Researcher: This target site is a helical surface that mixes greasy patches with a cluster of arginines and lysines. A binder has to fill the first with side chains of the right size and answer the second with negative charge. The target is the ESX-1 secretion-associated protein from Nocardia, possibly one domain of it, and the binder is a 64-residue minibinder.

Target sequence: MAEKFEVDPDEFRKAAGKTAHVGDRISTAVSNLSAAIAGRGAPWGDDKMGNQFANGPGGSDGYLSSRKNLIDGTTGMGTTFKDTATAQRKVADQLQTELDKRNGDSFKK

Starting binder sequence: MKKDEVKKALKIRYRGYKRSKEKFEKKLKKTSNKETREEVEDHIKVLEIILDDLADEIEELEND

Predicted complex (target, then binder):
């Protein structure tokens, strides 16, 4: 029962699972976008309207800059969530080891 | 980094992604080329996933 312990390794494992799932969703979303980009190329074209879409009317705030920022920032966020999940699992493993030591000794308690 | 600082950072990221989504929703209304629309739609789908996940994370921190 989780209520018998101040800290419960299974709660850390549950949190890690949720965090890893978020990381996987984000990484998959970026991967799907990258694949679609590779397949499309530049459908907006290179005329005046296409150039304004891609690069922005003032040369900034265009789609390509936003796309790069999304891919780069989101890839980093996906990695952060996955690293967090790994850390949470390490904590759960450490706590489980301590609980197993207590339970092995505590049958005399 | 403290829990309040993490929550504040997530909210700042959330607002940034939400503004980006709104911007591209407006662009979509002005875009008629089918493949360009698909590109913008795929971009918006990624933003929606991020926004949903950030909202869930922020809510968990508010409930801790």
């Amino acid at each position: 029962m989780a209520e018998k312990f101040e800290v419960d390794p299974d709660e850390f494992r549950k949190a890690a699972g949720k965090t890893a799932h978020v990381g996987d969703r984000i990484s998959t979303a970026v991967s799907n976008l990258s694949a679609a980009i590779a397949g499309r190329g530049a459908p907006w074209g290179d005329d005046k309207m296409g150039n304004q879409f891609a690069n922005g009317p003032g040369g900034s705030d265009g789609y390509l800059s936003s796309r790069k920022n999304l891919i780069d920032g989101t890839t980093g966020m996906g990695t952060t969530f996955k690293d967090t999940a790994t850390a949470q699992r390490k904590v759960a493993d450490q706590l489980q080891t301590e609980l197993d030591k207590r339970n092995g000794d505590s049958f005399k308690k | 980094m403290k829990k309040d600082e993490v929550k504040k950072a997530l909210k700042i990221r959330y607002r940034g992604y939400k503004r980006s989504k709104e911007k591209f929703e407006k662009k979509l209304k002005k875009t008629s080329n089918k493949e360009t629309r698909e590109e913008v739609e795929d971009h918006i789908k990624v933003l929606e996933i991020i926004l949903d996940d950030l909202a869930d994370e922020i809510e968990e921190l508010e409930n801790d």

What do the comparisons between designs rest on?

Modeller: On computed structures and computed rankings; nobody has measured binding here, so every outcome is a prediction. The starting binder is the first reference. Its helix 1 lays Tyr17, Phe24 and Lys27 on the target, and its helix 2 supplies most of the rest, including Glu39, which faces target Arg40 and Arg67.

Researcher: Start near the beginning of helix 2, with E35Y and E38L together. In which direction does this pair push binding?

Modeller: Downward, by prediction, so the reference stays. Binder Glu35 packs on target Pro43, and Tyr35 does the same. Binder residue 38 only grazes target Arg40 before and after. The contacts therefore don't explain the drop. One possible factor is the loss of two negative charges near a basic target residue, but the pair can't be separated.

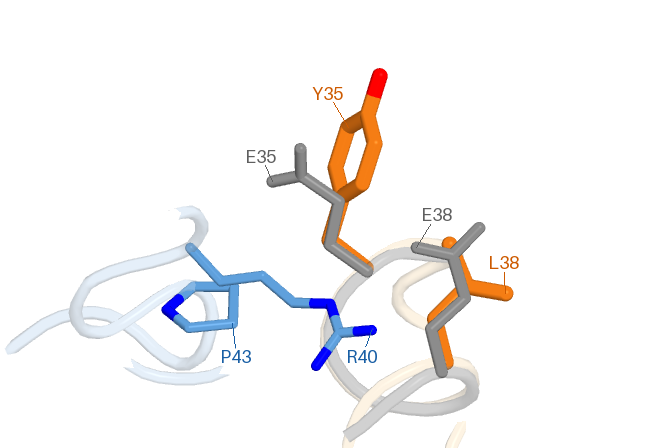
Close-up of E35Y and E38L near target Arg40 and Pro43, with the old side chains in gray, the new ones in orange and the target's residues in blue. In every panel, a dashed line is a polar contact in that particular model; the text follows the consensus of the predictions, so the two can differ.

Researcher: Next, Y17H on helix 1 with D42F on helix 2. Describe the change in predicted affinity.

Modeller: Predicted affinity falls, and by a large margin; the reference is unchanged. In the reference, binder Tyr17 packs on target Leu70 and Met77, while binder Asp42 forms a salt bridge with target Arg40. The mutant's interface isn't modelled with confidence, so its new contacts can't be read. D42F does remove the charge that pairs with Arg40, which probably hurts, though Y17H may contribute as well.

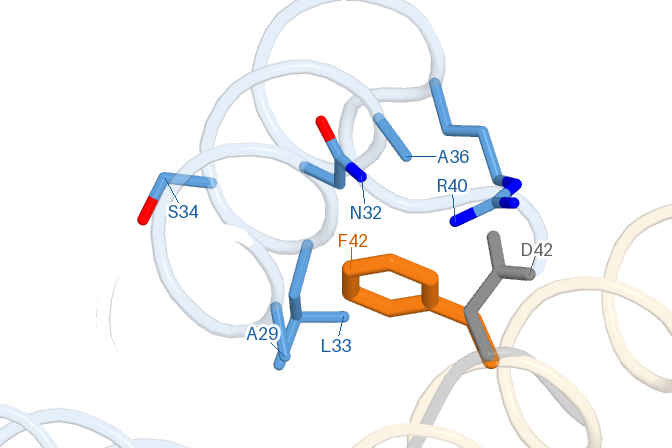
Close-up of D42F, laid onto the earlier design's pose, with target Ala29, Asn32, Leu33, Ser34, Ala36 and Arg40.

Researcher: Now two helix 1 positions, R13I and F24V. Harmful or helpful?

Modeller: Neither, apparently: the mutant is predicted to be comparable, and the reference is kept. Binder residue 13 lightly touches target Met77 either way. Phe24 packs on target Tyr63 and Ser66, whereas the smaller Val24 only brushes Ser66. Elsewhere, binder Lys27 and Val40 shift from target Phe53 to Tyr63, and Lys27 gains an H-bond to the backbone of target Asp61. Those new contacts may offset what the smaller side chain gives up.

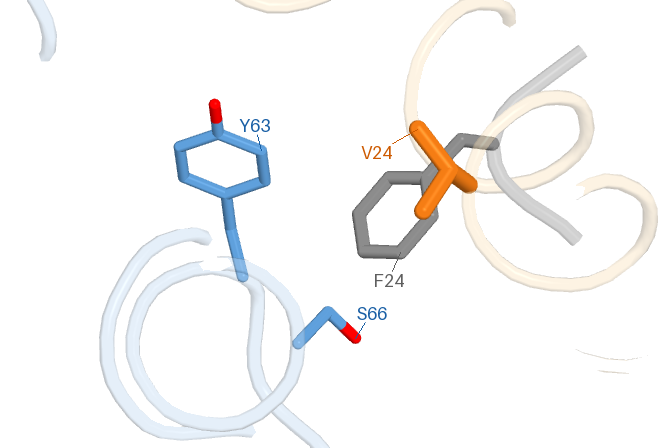
Close-up of F24V beside target Tyr63 and Ser66.

Researcher: Take helix 2's Glu39 and reverse its charge, with E39R alone. How would you characterise the binding outcome?

Modeller: Severely impaired binding, according to the prediction, so the reference stands. Glu39 makes salt bridges with target Arg40 and Arg67, an H-bond to Tyr63, and packing contacts with Arg40, Trp44 and Tyr63. Arg39 still packs on Arg40 and Tyr63, adds Pro43, and H-bonds to the backbone of Gly41. But it now sits close to two arginines of like charge. That repulsion is the likely reason, and because this is a single substitution, the result belongs to position 39.

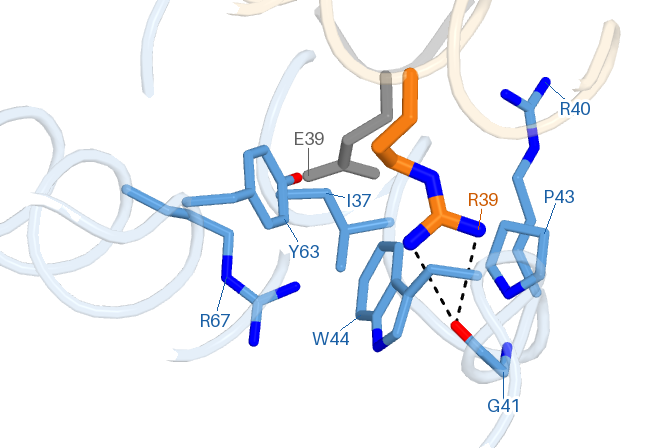
Close-up of E39R among target Ile37, Arg40, Gly41, Pro43, Trp44, Tyr63 and Arg67.

Researcher: What about V40S, one residue further along, combined with L54M later in the same helix? Is that variant predicted to be the better binder?

Modeller: No, it is predicted to be far worse, and the reference doesn't move. Binder Val40 packs on target Phe53, and binder Leu54 makes only slight contact with target Met77. The mutant has no reliably modelled interface to compare. Serine is smaller and more polar than valine, so it probably suits an aromatic neighbour less well, but the effect of L54M isn't isolated.

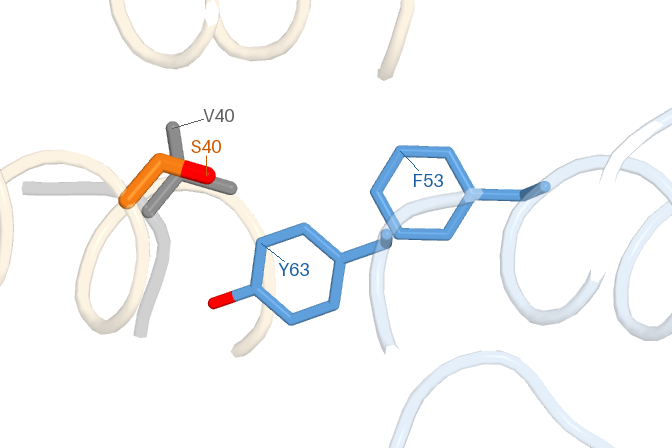
Close-up of V40S near target Phe53 and Tyr63.

Researcher: Then F24E on helix 1 and V46I on helix 2. Would these substitutions strengthen how the binder grips the target?

Modeller: No, the grip is predicted to weaken greatly, and the reference remains. Phe24 lies against target Tyr63 and Ser66; Val46 packs on target Ala29, Leu33 and Leu70. Again the predicted interface is too uncertain to show what replaces those contacts. F24E puts a charge where an aromatic ring was, a plausible cause, while V46I keeps the side chain greasy and merely enlarges it. The pair still can't be split.

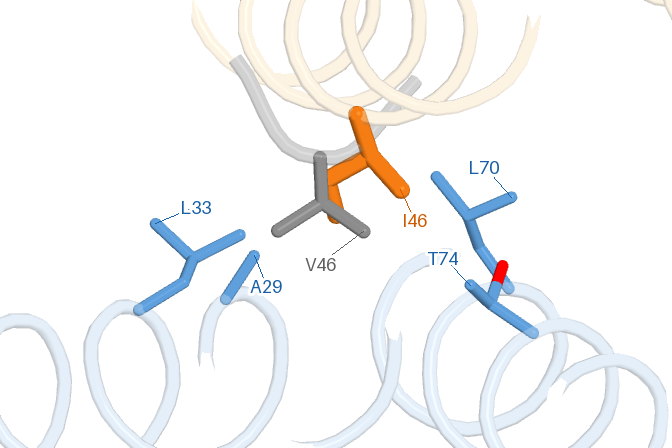
Close-up of V46I by target Ala29, Leu33, Leu70 and Thr74.

Researcher: Back to Tyr17, this time as Y17S, along with H43F in the middle of helix 2. Which way does binding go?

Modeller: Downward in the predictions, so the reference holds. Ser17 keeps only a faint contact with target Met77, where Tyr17 packs on both Leu70 and Met77. At position 43, His packs on target Tyr63, Ser66, Arg67 and Leu70; Phe instead reaches Leu33, Ile37, Arg67, Leu70 and Ile71. So position 43 gains greasy contacts while position 17 loses them. The small serine is the likelier weakness, though that is an inference from a paired change.

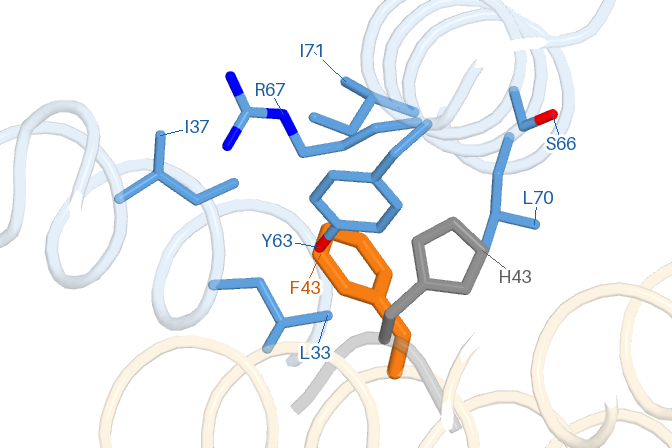
Close-up of H43F with target Leu33, Ile37, Tyr63, Ser66, Arg67, Leu70 and Ile71.

Researcher: Suppose Glu39 becomes aromatic rather than positive: E39Y, with I49Y further down helix 2. What happens to predicted affinity?

Modeller: It falls sharply, and the reference is retained. Tyr39 packs on target Ile37, Arg40, Pro43, Trp44 and Tyr63 and H-bonds to the backbone of Gly41, but both salt bridges are gone. Tyr49 packs on target Arg25 and Ala29, which Ile49 hardly meets. More packing evidently doesn't rescue this mutant. The missing negative charge at 39 probably matters, with I49Y as a possible second cause.

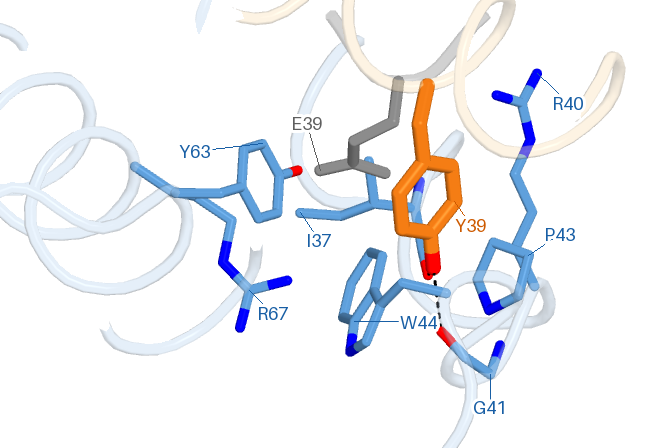
Close-up of E39Y around target Ile37, Arg40, Gly41, Pro43, Trp44, Tyr63 and Arg67.

Researcher: On helix 1, R13E alone flips a charge near the edge of the site. Harmful or helpful?

Modeller: Neither, on the predictions; it ranks about level, and the reference is kept. Arg13 lightly touches target Met77, and Glu13 packs on it. Elsewhere, binder Glu39 loses its salt bridge with target Arg40 and its packing on Trp44, while Phe24 gains Leu70 and Lys27 gains Tyr63. Position 13 seems tolerant of charge, probably because its main neighbour, methionine, is uncharged.

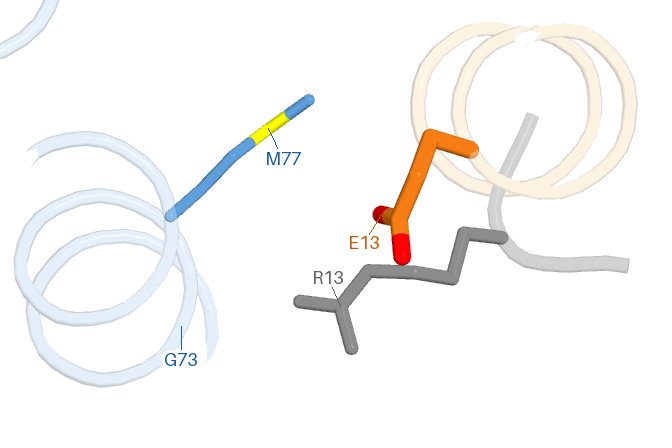
Close-up of R13E near target Gly73 and Met77.

Researcher: Next, E39K with D42Q, both on helix 2. How does binding come out?

Modeller: Strongly impaired, as modelled, and the reference is unchanged. Glu39 and Asp42 both form salt bridges with target Arg40, and Glu39 also pairs with Arg67. The mutant's own contacts can't be trusted, as its interface isn't confidently placed. Removing two acids and adding a positive charge beside arginines is a likely reason, with the two shares unresolved.

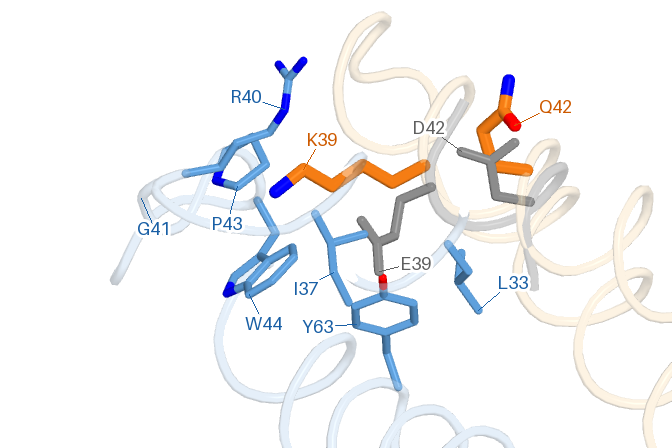
Close-up of E39K and D42Q with target Leu33, Ile37, Arg40, Gly41, Pro43, Trp44 and Tyr63.

Researcher: And E35K alone, at the start of helix 2? Is it predicted to be the better binder?

Modeller: No, predicted comparable, so the reference stays. Glu35 and Lys35 both pack on target Pro43. Proline carries no charge, which may be why the sign of the side chain matters little here.

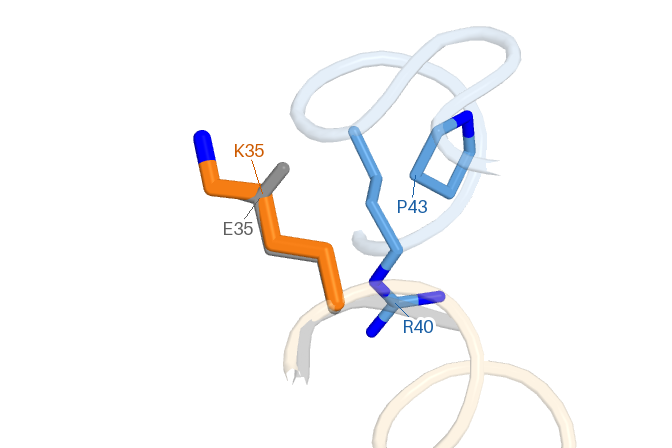
Close-up of E35K by target Arg40 and Pro43.

Researcher: Now E39D, which shortens the acid but keeps its charge, with E60F near the end of helix 2. Does that strengthen the grip?

Modeller: Yes, it is predicted to bind better, and this mutant becomes the new reference. Asp39 retains the salt bridges with target Arg40 and Arg67 and the H-bond to Tyr63, and its backbone adds another H-bond to Tyr63. It gives up packing on Trp44. At position 60, Glu forms a salt bridge with target Lys18, while Phe packs on Ala15 and Lys18. Keeping the acid at 39 while adding greasy surface at 60 fits the gain, but neither substitution can claim it alone.

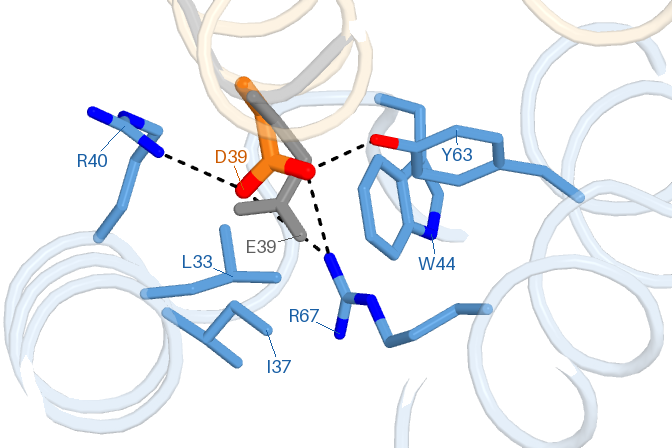
Close-up of E39D among target Leu33, Ile37, Arg40, Trp44, Tyr63 and Arg67.

Researcher: From that new reference, try K27H on helix 1. In which direction does it push binding?

Modeller: Upward, by prediction, and it is carried forward. Lys27 and His27 both pack on target Phe53, Gly62 and Tyr63. The lysine's H-bond to the backbone of Asp61 is exchanged for a histidine H-bond to Ser66. An aromatic ring probably suits the neighbouring Phe53 and Tyr63 better than a flexible charged chain.

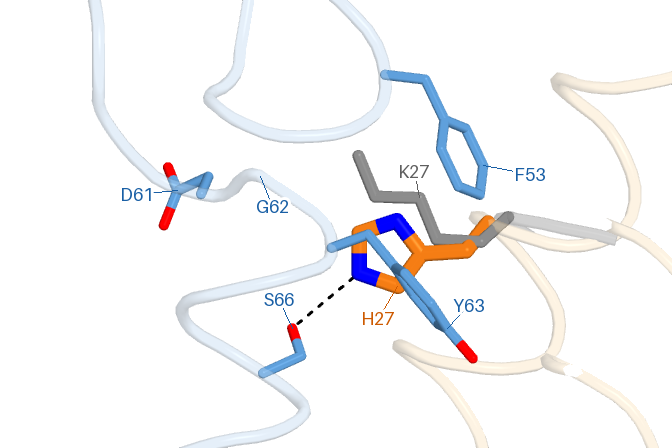
Close-up of K27H with target Phe53, Asp61, Gly62, Tyr63 and Ser66.

Researcher: Next, H43V in mid-helix 2 and E57M near its end. What change in affinity is predicted?

Modeller: A rise, so this mutant becomes the reference. His43 now packs on target Leu33, Ile37, Arg67 and Leu70 and H-bonds to Tyr63 and Arg67; Val43 keeps only the packing on Leu33 and Arg67. Glu57 packs on Val22, whereas Met57 covers Lys18, Thr19, Val22 and Phe81. The wider greasy contact at 57 looks the likelier source of the gain, although the pair was not separated.

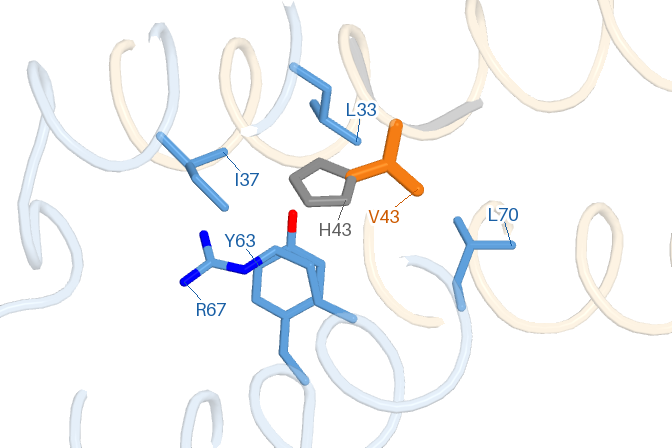
Close-up of H43V near target Leu33, Ile37, Tyr63, Arg67 and Leu70.

Researcher: Does residue 60 need its ring? Consider F60I alone: harmful or helpful?

Modeller: Neither, apparently; the prediction is a near tie, and the reference keeps Phe60. Phe60 packs on target Lys14 and Ala15, and Ile60 packs on Lys18. Binder Met57 also loses Thr19. Both side chains are greasy, which may be what counts at this spot.

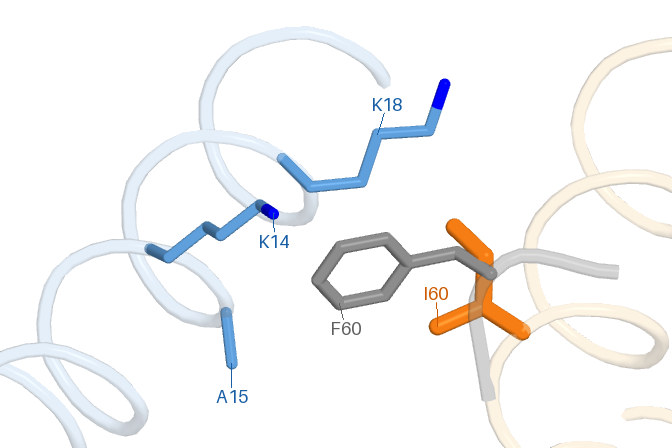
Close-up of F60I beside target Lys14, Ala15 and Lys18.

Researcher: Then V43E, placing an acid in mid-helix 2. How does its binding compare?

Modeller: Essentially unchanged, as predicted, so Val43 stays in the reference. Val43 packs on target Leu33 and Arg67; Glu43 packs on both, plus Tyr63 and Leu70, and H-bonds to Tyr63. Meanwhile, binder Asp39 loses both of its H-bonds to Tyr63. That exchange may explain the balance.

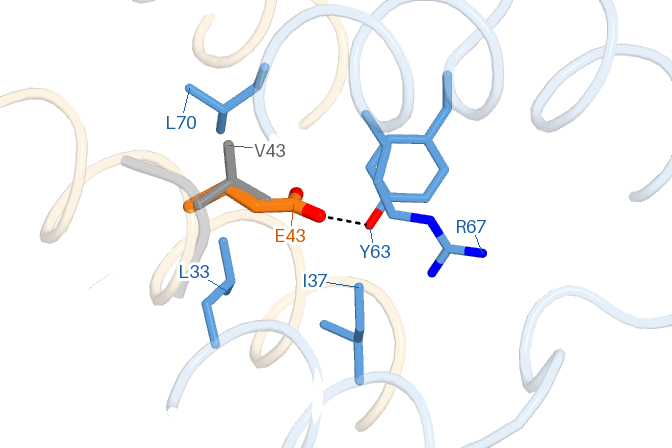
Close-up of V43E around target Leu33, Ile37, Tyr63, Arg67 and Leu70.

Researcher: And V46P, also within helix 2? Is it predicted to be the better binder?

Modeller: No, predicted worse, and the reference stands. Val46 packs on target Ala29 and Leu33, while Pro46 keeps only Leu33. Binder Ile50 also loses its packing on target Thr74. Proline fits poorly in the middle of a helix, so a disturbed helix is a reasonable inference.

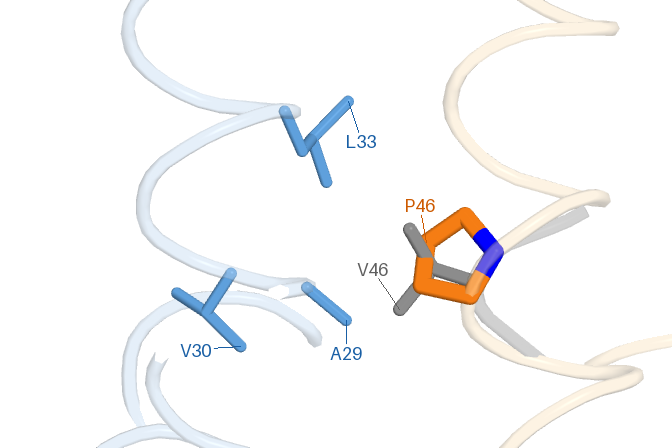
Close-up of V46P by target Ala29, Val30 and Leu33.

Researcher: Which design is best overall, then?

Modeller: The one carrying E39D, E60F, K27H, H43V and E57M, predicted to be far better than the starting binder.

Best binder sequence: MKKDEVKKALKIRYRGYKRSKEKFEKHLKKTSNKETREDVEDVIKVLEIILDDLADMIEFLEND

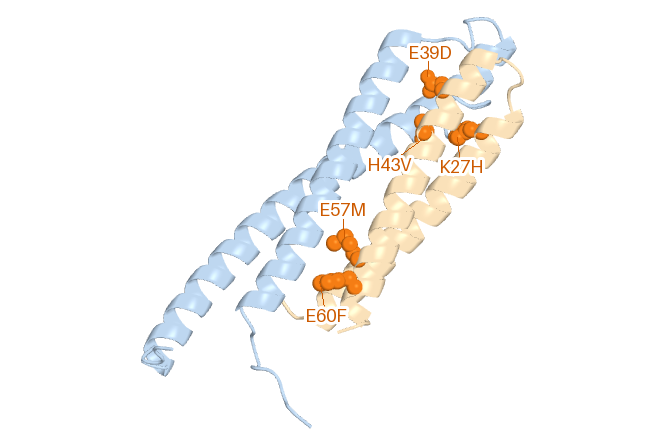
The whole final complex, with the target in pale blue, the binder in pale orange and the side chains that differ from the start as orange spheres.

Researcher: What does this target want from a binder?

Modeller: Above all, the predictions favor an acid at binder position 39, facing target Arg40 and Arg67. Glu and Asp both serve; Arg alone is far worse, and Lys and Tyr do badly in paired mutants. Asp42 adds a second partner for Arg40, and both pairs that remove it fare much worse, though neither isolates it.

For the greasy patches, keep Val46, since proline costs binding there. Tyr17 and Val40 look worth keeping, on evidence from paired changes only. Position 24 seems to accept Phe or Val, while Glu appears only in a pair that fails badly. Position 27 favors His over Lys beside Phe53 and Tyr63.

Near the end of helix 2, greasy side chains are a good choice: Met57 and Phe60 both arrive in improved pairs, and Ile matches Phe at 60. Positions 13 and 35 tolerate a change of charge, and position 43 accepts Val or Glu about equally. What to avoid is positive charge near the arginines, proline within helix 2, and the assumption that more contacts always mean tighter predicted binding.